Interviewer: How does a small helical binder grip a surface where greasy side chains lie among acids and bases? The target is a BrnA antitoxin from Celeribacter.

Target sequence: MRRLTKTQRLAQERLQRHAEALGRLDTFDWDVAQIVPEAWATLEQDLDVTEKKMKVTLRLDESVAKFFRAQGPGYQARINHVLGTYAQMKIAEVAVTERKVEALVRARKAGLSEEEQMAAWREAE

Starting binder: MLEEMTEEEVKELVKELKEAGEEIMRFYLRNPNPESEADREELERLREKRMSVVVKVLFKAAQSRVSPEKLVILFKAILSANRIEKVMKKVVKL

Predicted starting complex, target first:
Amino acid sequence: MRRLTKTQRLAQERLQRHAEALGRLDTFDWDVAQIVPEAWATLEQDLDVTEKKMKVTLRLDESVAKFFRAQGPGYQARINHVLGTYAQMKIAEVAVTERKVEALVRARKAGLSEEEQMAAWREAE
Amino acid sequence: MLEEMTEEEVKELVKELKEAGEEIMRFYLRNPNPESEADREELERLREKRMSVVVKVLFKAAQSRVSPEKLVILFKAILSANRIEKVMKKVVKL
């Protein structure tokens, strides 16, 4: 196992903290329609048109803000793409969970065994 | 130069994440309303086990070159594992 430098250890610790916080702050259930913005239903039709921007005021950790600004011009667009990437991954995760919950609930209502319920969950991917 | 994470490594890590989540699922299927001290102690053990797997995955990804496609797969599995308890708490009451 490769030993981490001090910088690498701190980065790993901070990554873990962020990952834990994302889990705690997650307020979504499994209803995909609940989390998909209406604007995304038409994005394919509007590929040549840049989506309208909405200004949002955020309080970022100073180190995070400095990290993005140090990369030079276009840092705000990079932040937007990072957030969009996360949002799209989250939609995909919620969609898989929606299908799995439907399968599990059906198996439970049918009175199937624990093993059959777990199998229904696994197979619904 | 970091070595690329292989398809097999990704599948193994995803499997570990899914298994850790499934242990929490089984706990809630057997204990829909976990109130006893023993229930709380077991649930905390399972939470720690899941977090250990998440940390392992993040550590291995940091030591590898991971393609964007593989990063998406790993992060989706982490997201699912991290919220499985919240999901199960609601499911067992339906």

Designer: It has to bury the grease while accommodating the charges. All structures and outcomes here come from computation rather than measurement.

Interviewer: Round one mutates the binder with L2M/E22R/F75M.

Designer: L2 has no lasting contact, E22 pairs with target R122, and F75 touches target M89. The set scores below the starting design, our incumbent. R22 loses the salt bridge, a plausible cause.

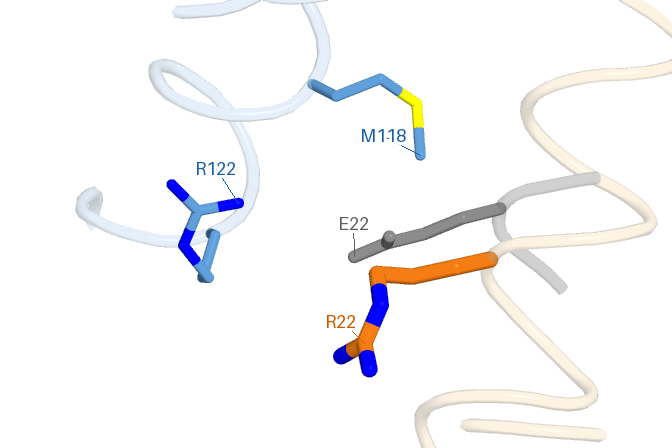
E22R near target M118 and R122, with the old side chain gray, the new orange and target residues blue. Throughout, dashed lines are the polar contacts of just the one model drawn; the text follows the consensus of the predictions, so the two can differ.

Interviewer: What about V55L/F59Q/N82L?

Designer: In helix 2, V55 meets target Q16 and F59 meets target L4 and Q12; in helix 3, N82 grazes target A19 and G23. This scores level with the incumbent, which stays. L82 settles against A19 while Q59 pulls away, perhaps cancelling out.

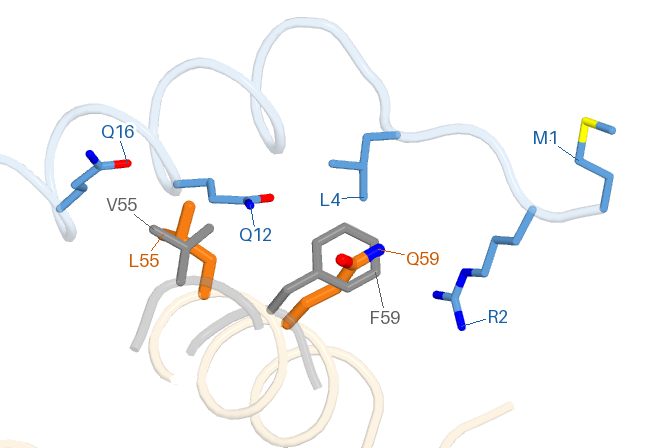
F59Q and V55L near target L4, Q12 and Q16.

Interviewer: And Q63M/F75M/R83N?

Designer: Q63 skims target R2, and F75 touches target M89. R83 bridges target D26 and E93 and hydrogen-bonds to the target's loop backbone. Predicted stability is about unchanged, and nothing is kept. N83 merely rests on target F28, so the contacts don't explain this tolerance.

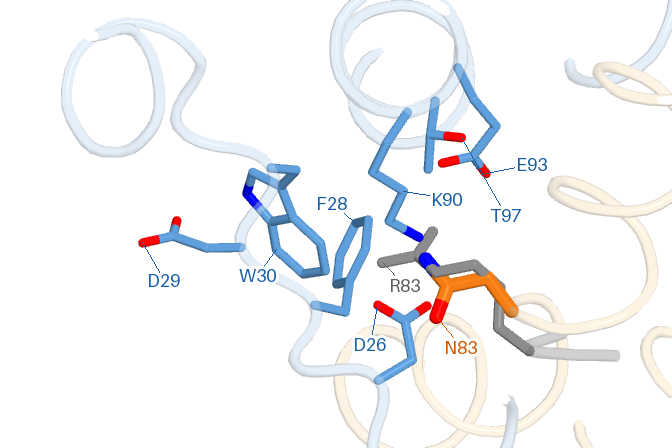
R83N near target D26, F28, D29 and E93.

Interviewer: Next comes G21T/S80A/N82L.

Designer: G21 lacks a steady partner, S80 touches target E93, and N82 grazes target A19 and G23. The trio is predicted to stabilize the complex and becomes the incumbent. A80 keeps its contact and L82 lies against A19. Added nonpolar contact and better helix formers may both help.

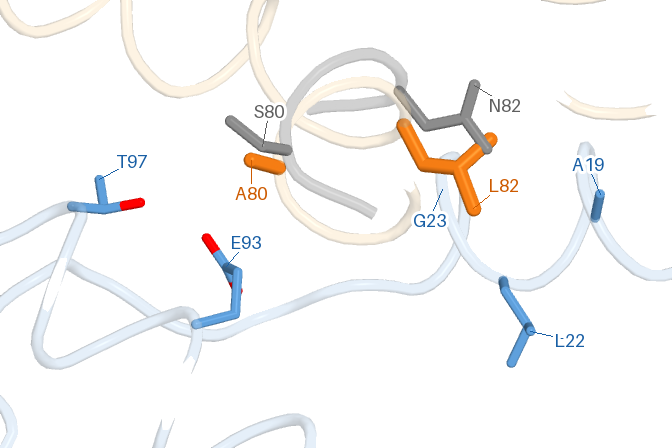
N82L and S80A near target A19, G23 and E93.

Interviewer: How does E22D/L29F/Q63N fare?

Designer: E22 pairs with target R122, L29 leans on target R108, and Q63 brushes target L4 and Q8. It is far less likely to bind, by the model. No reliable arrangement emerges, so contacts cannot identify the cause.

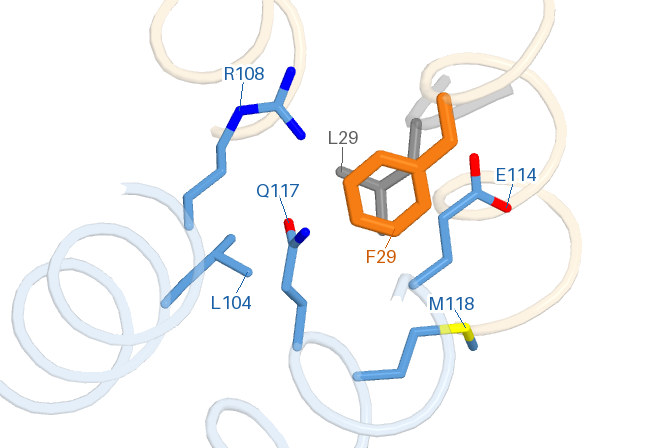
L29F near target L104, R108 and M118.

Interviewer: Then L71A/L82M/V87P?

Designer: L71, L82 and V87 cover target M89, A19, and W30 with T97, respectively. The variant scores below the incumbent. A71 loses M89, M82 hardly reaches A19, and P87 gives up W30. Proline may also strain helix 3.

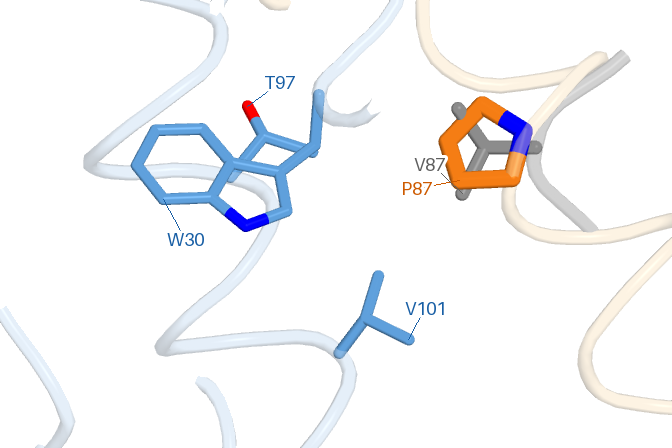
V87P near target W30 and T97.

Interviewer: What happens with E23A/K76R/I84F?

Designer: E23 has no regular partner, K76 touches target A92 and E93, and I84 meets target W121. This design is more likely to bind, by the model, and takes over as incumbent. R76 retains A92, while F84 and now binder M88 both contact W121. Fuller burial of that tryptophan is a possible reason.

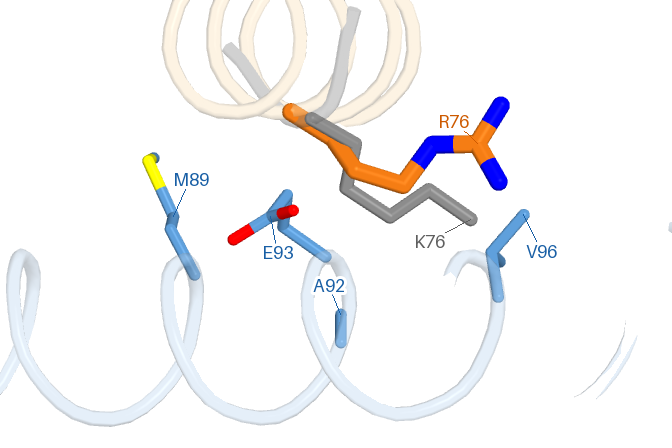
K76R near target A92 and E93.

Interviewer: Consider E22R/F59L/F75L.

Designer: E22 pairs with target R122, F59 touches target Q12, and F75 meets target M89. Together they are predicted to destabilize the complex. Both leucines keep contact, but R22 puts a positive charge beside R122, suggesting repulsion.

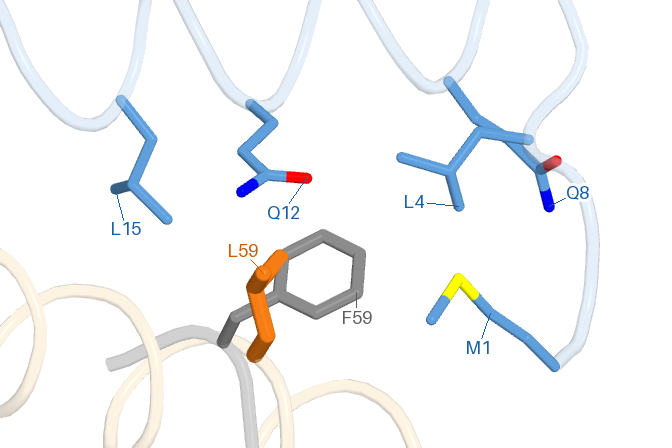
F59L near target Q12 and L15.

Interviewer: And F75A/V92W?

Designer: F75 lies against target M89, and V92 only brushes target R108. The pair scores far below the incumbent. A75 still touches M89 and W92 reaches target V105 and R108, but binder L82 leaves target A19. Shrinking one contact while enlarging another may unseat the helix.

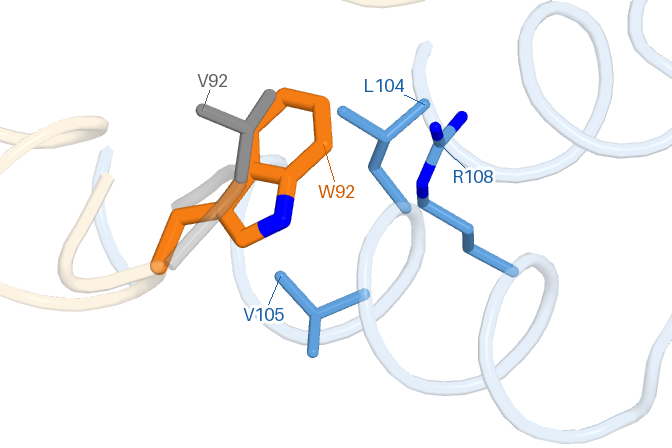
V92W near target V105 and R108, with the old binder laid onto the new pose.

Interviewer: What of L58I/A80P/V91W?

Designer: L58 meets target L15, A80 meets target E93, and V91 sits among target W30, V101 and L104. The model makes binding much less likely. I58 keeps L15, but P80 shifts to target W121 and W91 to target V105. A mid-helix proline and an oversized ring could each force that rearrangement.

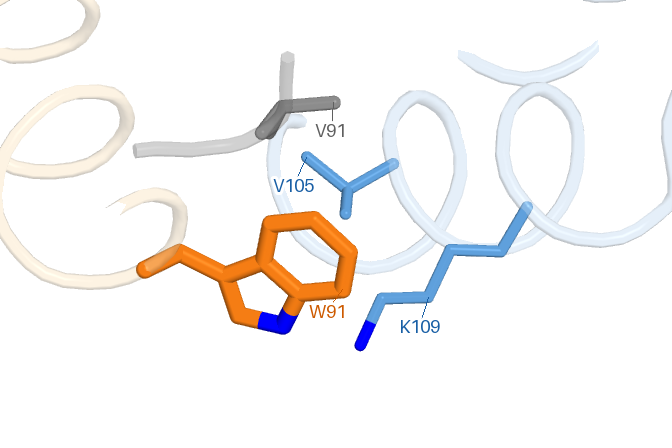
V91W near target V105 and K109, with the old binder laid onto the new pose.

Interviewer: Now L58F/R83N.

Designer: L58 touches target L15, while R83 binds target E93 and the backbone of target F28 and D29. These mutations are predicted to destabilize the complex severely. F58 keeps L15, and N83 loses the polar network. Since R83N was tolerated earlier, the bulkier F58 or the changed background may matter.

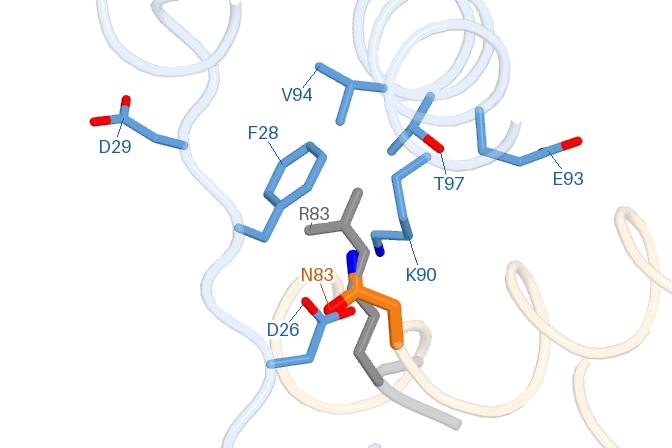
R83N near target D26, F28, D29 and E93.

Interviewer: How about R76P/V91A?

Designer: R76 touches target A92, and V91 contacts target W30, V101 and L104. This scores above the incumbent and replaces it. P76 nestles against target M89, A92 and E93, A91 keeps just V101, and binder R83 regains its salt bridge to target D26. Compact side chains may let helix 3 sit closer.

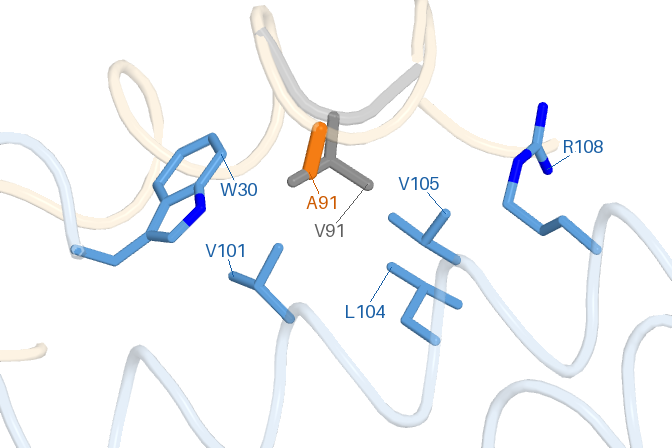
V91A near target W30, V101 and L104.

Interviewer: Next is R30G/V92D.

Designer: R30 pairs with target E114, and V92's backbone hydrogen-bonds to target R108. By the model, binding becomes less likely. D92 adds a salt bridge to R108, but both G30 and binder R26 are left without one to E114. That loss, or glycine's flexibility, probably outweighs the gain.

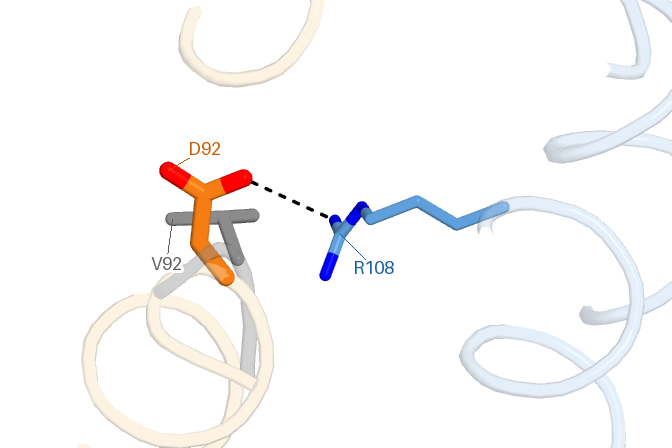
V92D beside target R108.

Interviewer: And L17M/A80N/L82D?

Designer: L17 makes no persistent contact, A80 touches target E93, and L82 covers target A19. A large destabilization is predicted. N80 hydrogen-bonds to E93, but D82 moves to target G23, and binder L71 and P76 leave target M89. A charge is probably ill suited to the nonpolar spot by A19.

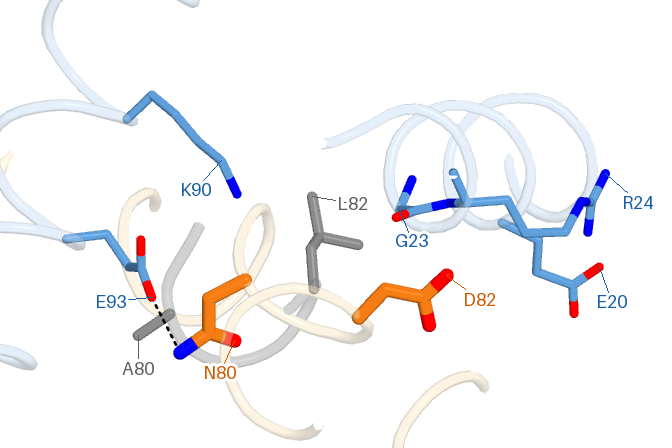
L82D and A80N near target G23 and E93, with the old binder laid onto the new pose.

Interviewer: What does M51F/R83I do?

Designer: M51 rests on target E20, and R83 links target D26, E93 and the loop backbone. It scores far below the incumbent. F51 keeps E20, while I83 touches target E93 and V94 but cannot form salt bridges. That may contribute, although the earlier tolerance of asparagine leaves the blame uncertain.

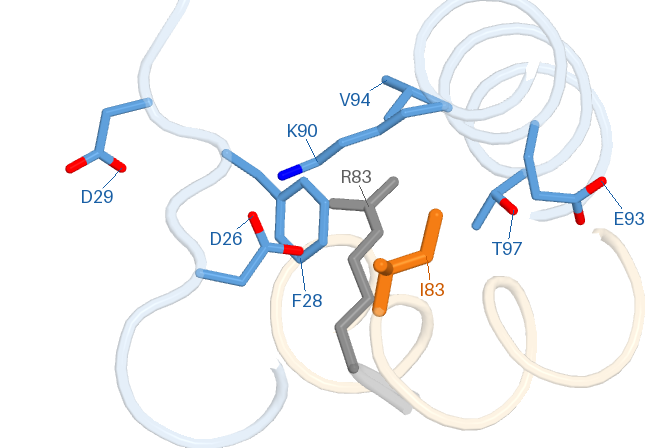
R83I near target D26, E93 and V94.

Interviewer: Take R26E/L79I/K86A.

Designer: R26 pairs with target E114, L79 fits among target Y86, M89, K90 and E93, and K86 hydrogen-bonds to the backbone of target G23, R24 and D26. The result is much less likely to bind, by the model. E26 switches to target R122 and I79 keeps its neighbours, but A86 forfeits the hydrogen bonds, plausibly the main cost.

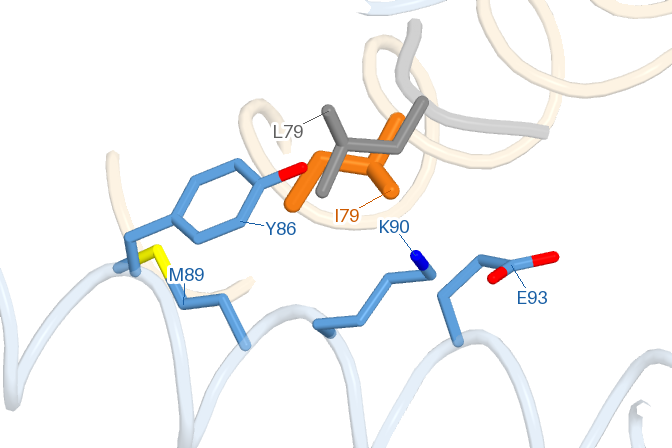
L79I among target Y86, M89, K90 and E93.

Interviewer: Which design comes out best?

Designer: The R76P/V91A incumbent, which scores far above the start with a confidently modelled interface. Overall it carries G21T/E23A/K76P/S80A/N82L/I84F/V91A.

Final binder: MLEEMTEEEVKELVKELKEATEAIMRFYLRNPNPESEADREELERLREKRMSVVVKVLFKAAQSRVSPEKLVILFPAILAALRFEKVMKKAVKL

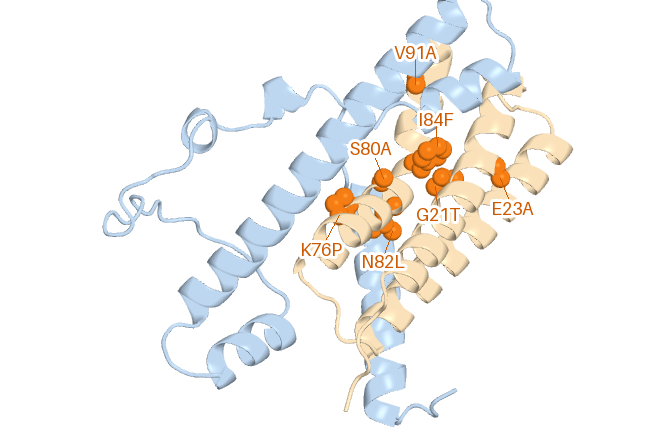
The final complex, with the target pale blue, the binder pale orange and side chains changed from the start as orange spheres.

Interviewer: So what does this target want?

Designer: The predictions favor a largely nonpolar helix 3: binder L71, F75, P76 and L79 around target M89, L82 on target A19, F84 and M88 on target W121, V87 on target W30, and small residues at binder positions 80 and 91. Binder M25 and L29 cover target M118, and L58 covers target L15.

Around these, they favor matched polar partners: binder E22 with target R122, R26 and R30 with target E114, R83 with target D26 and E93, and K86 with the target's backbone.

They disfavor binder variants with arginine at 22, aspartate at 82, tryptophan at 91 or 92, or proline at 80 or 87, although proline fits at 76. Because mutations always come in groups, each individual preference remains an inference.